# Shaping a nanobody interface against VPS8

The target is the vacuolar protein sorting-associated protein 8 homolog (VPS8) from Clupeocephala.

Target sequence, possibly a single domain: MVENSDFTPSQVLEFLCSPDDDSRHTERQQVLLELLQVGGVVQFDEGRLLGLAEKAEFYQICEFLYEQKHLYDKILDCYLRDPLRKEEIFNYIHNLLSMPGYSSEEKHCVWDKALLHIAELVTLDPAKSADLVAMHFPEEVRPIITRLQSLSVCVSLYLCLSFSLFRQ

Starting nanobody, numbered sequentially like the target: QVQLVESGGGLVQPGGSLRLSCVASGFTISRFPMNWFRQAPGKEREFVAGVRHNGSYQYYADSVKGRFTVSRDDAKNTVYLQMNSLKPEDTGVYYCKRLLISFGRDLWGQGTQVTVSS

Folding the sequences together gives this model.
């Protein structure tokens, strides 16, 4: 932790985001999150902070910064890359597509990104993937099955989709 | 230290109006989307209204569109819900919520009771 009175707030942020100190990664991200939520405590260049956060793999910081820019597809990328929060991606997608707080364009960008990574989502959890597709994009069921038919999880996805669509 | 405190609830007749306030402490709301939810007895919390940072976009549940208006005053660190043409089905505890899961968990207020009855 930097305690020298000669450091600026920007220099403190750069220290907290340093990739050379992996042993305290979770603690450093948490401190930075607390600084960001108070808003008026630390002045920082958000573009530079985003670069540092990406390099440091501070995906929660990245999510905060992408939210400021309404880049919701980039937030989906953060979930895909974050091994601690990857399973939260399904709740994120469902909430975004279900809530009226997002424009049609924002929803479309997130769904396009999700479709780009659909094999990874199905591998992670075929039942939750089936629920998302059945609830939000039932017309995509056949294209997705066709695209994934060579994967071992395709049978699991097909069974889960049949069950989810029956419940509708 | 970080908290949301709702106020302004009460008993009102159908057709009446109430204005709810949600004051944040321990953080600044200027960077967060802020939502209102409500919970009727025996039911799950349901979304009511929300506003993005800087007030540039407000959004509403279909059941309240045209009757409720959400707003924010970042200088006072406060979110408001103006509720007009109130109906008995609007009865419930109203909660303010800070969005962004990236801060570890959603932040909810304690709630304020709204009762609409004759």
């Amino acid at each position: 932790m930097v305690e020298n009175s000669d450091f600026t707030p920007s220099q403190v942020l750069e220290f907290l985001c340093s990739p050379d100190d992996d042993s305290r990664h979770t603690e450093r991200q948490q401190v930075l999150l607390e600084l960001l939520q108070v808003g008026g405590v630390v002045q920082f260049d958000e573009g530079r902070l985003l670069g540092l956060a990406e390099k440091a793999e501070f995906y929660q910081i990245c999510e905060f910064l992408y939210e400021q820019k309404h880049l919701y597809d980039k937030i989906l990328d953060c979930y895909l890359r974050d091994p601690l929060r990857k399973e939260e991606i399904f709740n994120y997608i469902h909430n975004l597509l279900s809530m009226p707080g997002y424009s049609s364009e924002e929803k479309h960008c997130v769904w396009d990104k999700a479709l780009l990574h659909i094999a990874e989502l199905v591998t992670l959890d075929p039942a939750k993937s089936a629920d998302l597709v059945a609830m939000h994009f039932p017309e995509e069921v056949r294209p997705i099955i066709t695209r994934l038919q060579s994967l071992s999880v395709c049978v699991s996805l097909y069974l889960c989709l049949s069950f989810s669509l029956f419940r509708q | 230290q970080v908290q949301l405190v709702e106020s302004g609830g009460g008993l009102v007749q159908p057709g009446g109006s109430l204005r709810l306030s949600c004051v944040a402490s321990g953080f600044t709301i200027s960077r967060f989307p802020m939502n209102w939810f409500r919970q009727a007895p025996g039911k799950e919390r349901e979304f009511v209204a929300g506003v993005r940072h800087n007030g540039s976009y407000q959004y509403y549940a279909d059941s309240v569109k045209g009757r409720f208006t959400v707003s924010r005053d970042d200088a006072k660190n406060t979110v408001y819900l103006q509720m007009n043409s109130l109906k008995p089905e609007d009865t419930g505890v109203y909660y303010c919520k800070r969005l962004l899961i990236s801060f570890g968990r959603d932040l909810w207020g304690q709630g304020t009771q709204v009762t609409v009855s004759s």

All structures and binding effects here come from computation, and none has been tested experimentally.

## The contacts around CDR2 and CDR3

Trial 1 combines Y59F, R98P and L100F. In CDR2, Y59 rests on the target's P100 and G101. In CDR3, R98 hydrogen-bonds to target Q37, and L100 lies against target F64 and E67. Modeling places the triple mutant far below the starting design, with no reliable pose. Proline removes a hydrogen-bonding side chain and restricts the backbone, a plausible cause, but the three mutations cannot be separated.

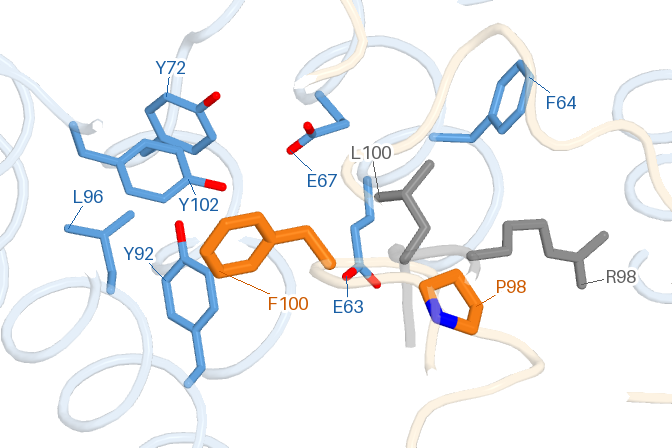
L100F and R98P near target F64, E67 and Y102, with old side chains gray, new ones orange and target residues blue. Each close-up shows one of several predicted models, with close polar atoms joined by dashes; the discussion ignores those that don't recur across predictions.

Trial 2 makes R52L in CDR2. This arginine touches target H70, hydrogen-bonds to the backbone of G101 and forms a salt bridge with E106. Predicted engagement falls sharply, and the binder finds no convincing placement. Leucine can supply neither the charge nor the hydrogen bond, so this site probably depends on arginine's polar tip.

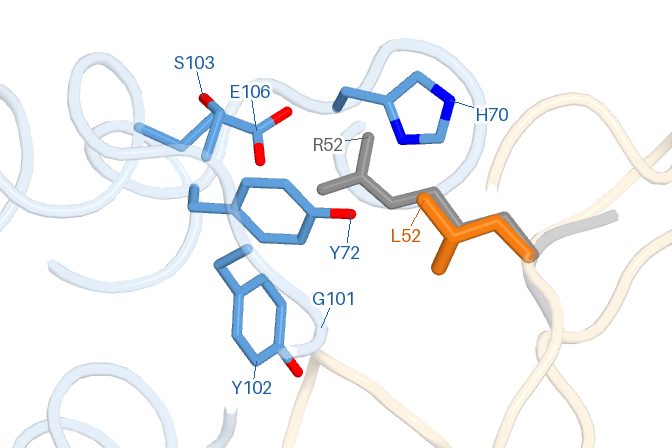
R52L laid onto the earlier pose, near target H70, G101 and E106.

Trial 3 combines R31L, R52F and S102T. In CDR1, R31 pairs with target E46, touches F64 and Q68, and bonds to Q68 through its backbone. R52 holds the target's H70, G101 and E106, while S102 in CDR3 meets target Q60 and E63. The binding outlook is strongly negative, again without a dependable pose. Given trial 2, losing R52 could be enough, which leaves the other two mutations unjudged.

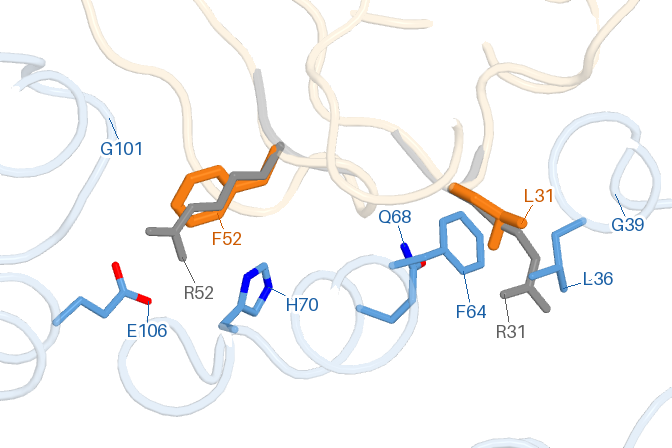
R52F and R31L laid onto the earlier pose, near target F64, Q68, H70 and E106.

## CDR1 and its neighbors

Trial 4 pairs R31L with N35R. R31 contacts the target's E46, F64 and Q68, while N35 only grazes target M99. This form is predicted to perform better than the starting design. L31 gives up the salt bridge but keeps F64 and the backbone bond to Q68. R35 lies against target M99 and hydrogen-bonds to Y102, and binder T28 gains a bond to the backbone of target V38. Arginine's longer reach may explain the gain, though neither mutation is isolated. Both are carried forward.

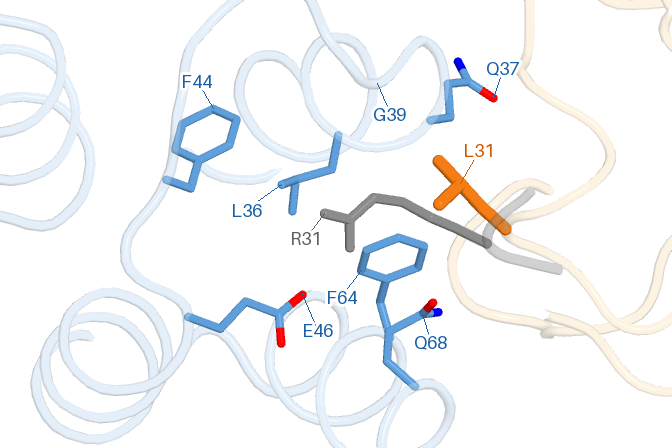
R31L beside target E46, F64 and Q68.

## CDR3 and the helical face

Trial 5 makes F103L. This CDR3 phenylalanine sits against L33, Q37 and F64 on the target's helices. The mutant is expected to grip about as firmly as the best design so far. Leucine keeps target L33 and trades Q37 and F64 for Q60, while binder R35, H53 and N54 gain hydrogen bonds and a few other contacts lapse. A smaller hydrophobic side chain seems tolerable, but F103 stays.

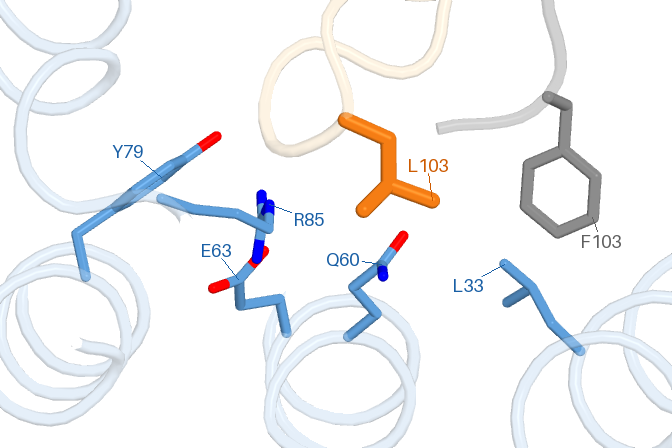
F103L near target L33 and Q60, with the old binder laid onto the new pose.

Trial 6 makes R105L, at a CDR3 position with no lasting target contact. The prediction puts it far below the best design so far. Leucine makes no steady contact either. Binder I101 gains target E63 and F64, while binder F27, L31 and P33 lose their packing. Direct contacts do not explain so large a drop, but R105 may help position the loop.

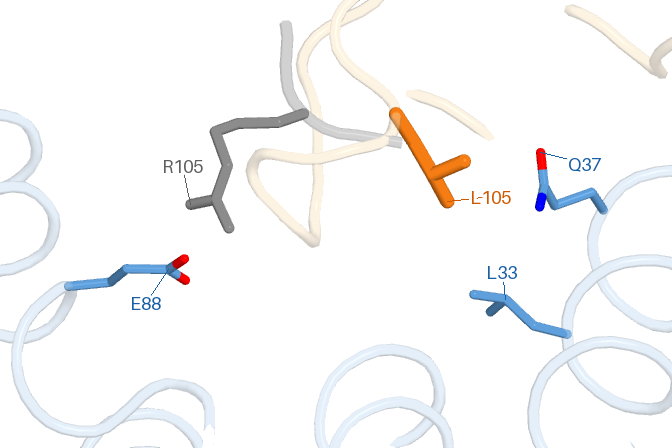
R105L with target L33, Q37 and E88.

Trial 7 combines L31P, N54G and R105M. L31 touches target F64 and bonds to Q68 through its backbone, while N54 and R105 have no stable partner on the target. Modeled engagement weakens greatly, and no trustworthy pose emerges. Proline restricts the backbone, glycine loosens it, and R105 is lost again. Any of these could contribute.

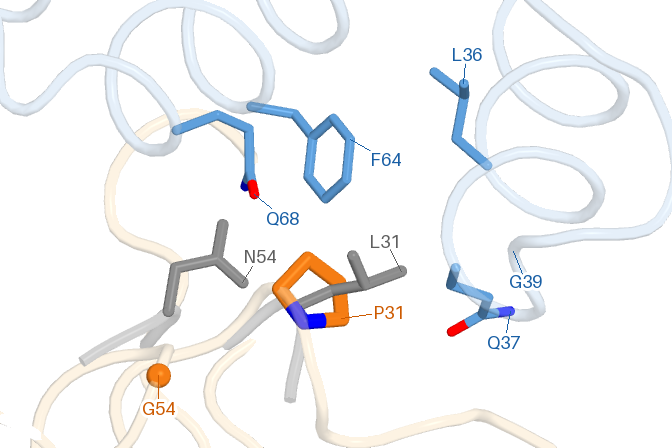
L31P and N54G laid onto the earlier pose, near target Q37, F64 and Q68.

Trial 8 makes F103Y, adding a hydroxyl to the ring that lies on target L33, Q37 and F64. The computed outlook is strongly negative. Tyrosine leaves all three and rests on target R85 instead. Since leucine is tolerated here, the likely problem is fitting a longer, polar-tipped side chain into a largely hydrophobic patch.

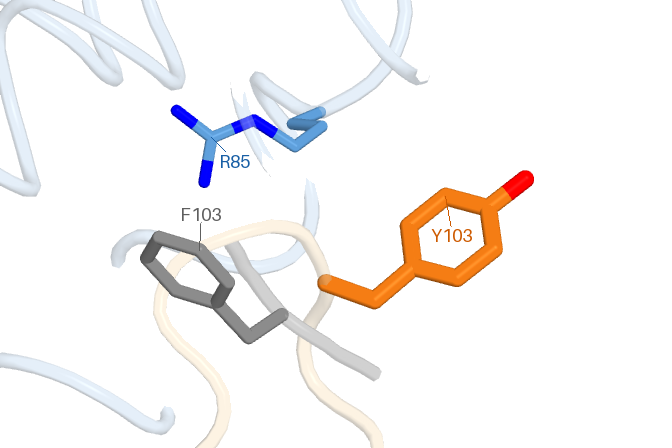
F103Y near target R85, with the old binder laid onto the new pose.

Trial 9 combines F32Y, R52K and R105Y. In CDR1, F32 touches target Q37 and F64. R52 now engages target H70, Y72, G101 and E106, while R105 has no steady contact. This form is predicted to do far worse than the best design so far, with no credible pose. Lysine keeps the charge but lacks arginine's broad hydrogen-bonding group. With two other mutations present, including one at the sensitive position 105, the cause remains open.

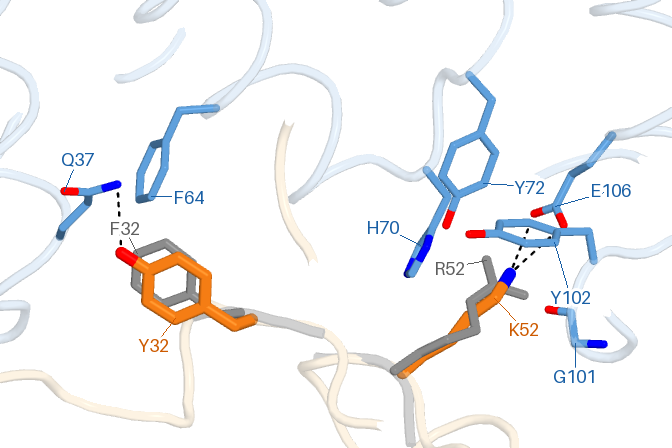
R52K and F32Y near target Q37, F64, H70, Y72 and E106.

Trial 10 makes S102A. The binder's serine touches target Q60 and hydrogen-bonds to both Q60 and E63. The mutation yields a binder expected to grip more firmly than the best design so far. Alanine nestles against both residues and bonds to each through its backbone. The hydroxyl appears dispensable, and a small methyl group may let the loop sit closer. A102 is kept.

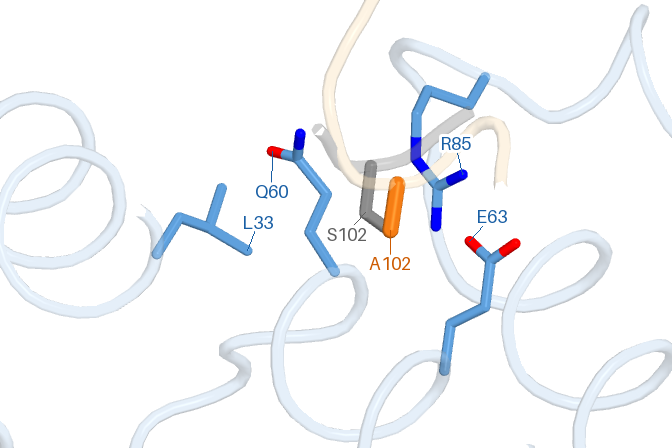
S102A beside target Q60 and E63.

## The loops around target E67

Trial 11 combines H53N, G55T and I101V. In CDR2, H53 touches target E67, Q68 and H70 and bonds to the Q68 backbone, while G55 has no steady contact. In CDR3, I101 touches target Y79 and E88. Modeling places this variant above the best design so far. N53 packs against E67, bonds to its backbone, and uses its own backbone to bond to H70. Neighboring N54 gains a hydrogen bond to target Q68, whereas T55 and V101 only brush the target. A compact amide may suit this polar edge, but the credit belongs to the group, and all three are carried forward.

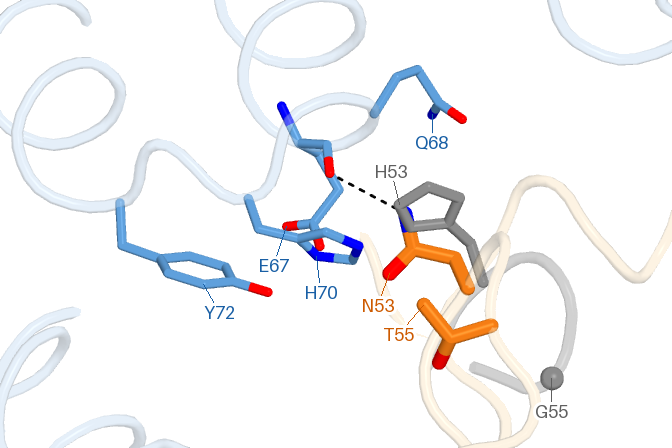
H53N and G55T near target E67, Q68 and H70.

Trial 12 makes P33T in CDR1, where proline only skims target E67. Predicted engagement weakens. Threonine skims E67 too, while binder N53 loses its packing there and L31 gains target Q37. Proline's rigidity may help hold the neighboring residues in place, so it stays.

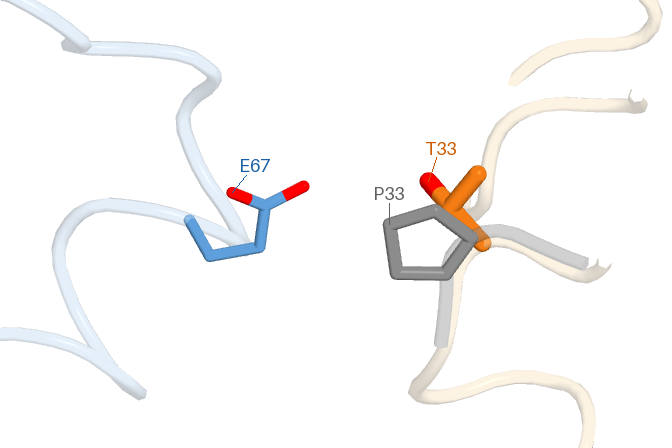
P33T beside target E67.

Trial 13 pairs F103L with R105L. F103 rests on target L33, Q37 and F64, and R105 still has no steady partner. The binding outlook is strongly negative. L103 touches only target Q60, L105 grazes L33 and Q37, and binder A102 loses its backbone bond to Q60 and its packing on E63. Trials 5 and 6 point to R105L as the likelier cause.

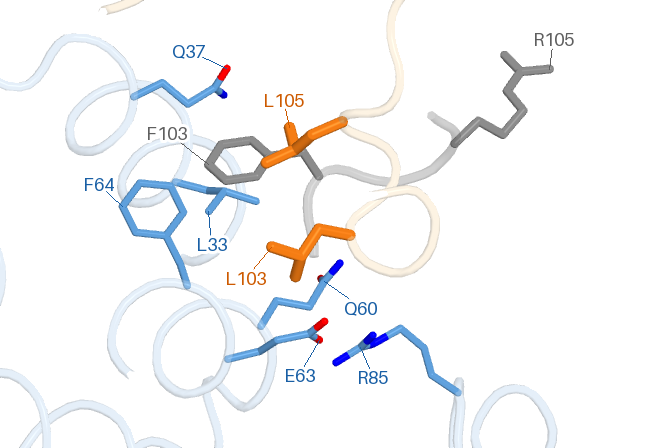
F103L and R105L near target L33, Q37, Q60 and F64.

Trial 14 combines P33T, L99I and F103L. P33 lightly touches target E67, L99 in CDR3 has no lasting contact, and F103 covers target L33, Q37 and F64. This form is predicted to perform worse than the best design so far. T33 and I99 barely reach the target, and L103 retains only L33. Binder V101 gains a backbone bond to target E67, but N53 loses its hold on that residue. The decline resembles that of P33T alone, which may account for it.

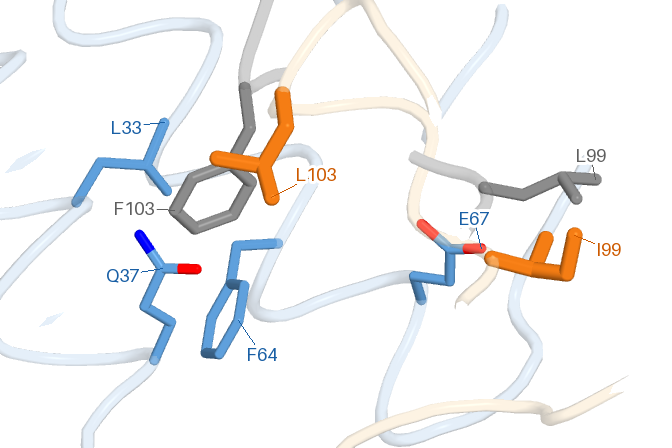
F103L and L99I near target L33, Q37, F64 and E67.

## The first half of CDR1

Trial 15 makes I29V, at a position without steady target contact. The expected grip is about as firm as that of the best design so far. Valine also stays clear of the target, and binder L100 adds a contact with target E63. Trimming one carbon here seems to matter little, and I29 is retained.

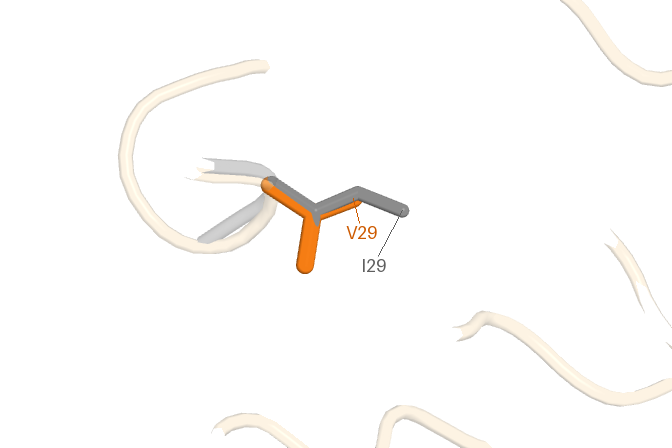
I29V, with no target residue close enough to draw.

Trial 16 makes L31R, restoring the original residue where leucine touches target F64 and bonds to Q68 through its backbone. Modeling places it level with the best design so far, so L31 stays. Arginine recovers the salt bridge to target E46 and adds contacts with Q68, perhaps offset by the cost of ordering a long, charged side chain. The tie suggests that N35R drove the gain in trial 4, although the surrounding sequence has since changed.

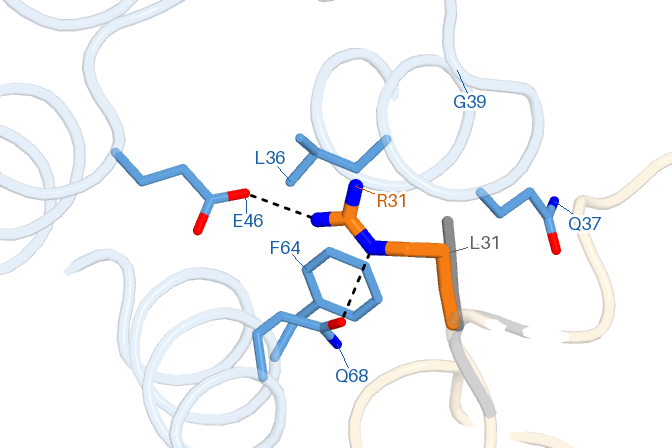
L31R beside target E46, F64 and Q68.

## The whole interface

The best design overall comes from trial 11 and carries R31L, N35R, H53N, G55T, I101V and S102A. It is predicted to bind far better than the starting nanobody, with a confidently modeled interface.

Final sequence: QVQLVESGGGLVQPGGSLRLSCVASGFTISLFPMRWFRQAPGKEREFVAGVRNNTSYQYYADSVKGRFTVSRDDAKNTVYLQMNSLKPEDTGVYYCKRLLVAFGRDLWGQGTQVTVSS

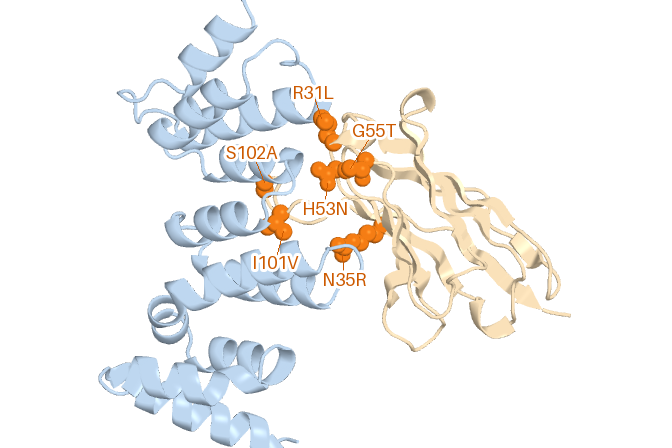
The final complex, with the target pale blue, the binder pale orange and the mutated side chains as orange spheres.

On the target's helical face, the predictions favor hydrophobic side chains from binder F27, F32, L100 and F103 covering L33, Q37 and F64, with binder T28 and R98 hydrogen-bonding to Q37. Position 31 accepts leucine or arginine. Binder position 102 does better with alanine than serine against target Q60 and E63.

Toward the target's loops, they favor binder R52 reaching H70, Y72, G101 and E106. The best design also uses binder N53 and N54 for polar contacts along target E67 to H70, and R35 against target M99 and Y102. Its aromatic F47, Y57 and Y59 cover the target stretch from M99 to G101.

The predictions argue against a hydrophobic residue at binder position 52, tyrosine at 103, and replacing P33 or R105. Those two residues hardly touch the target, yet every variant that changes either is predicted to bind less well.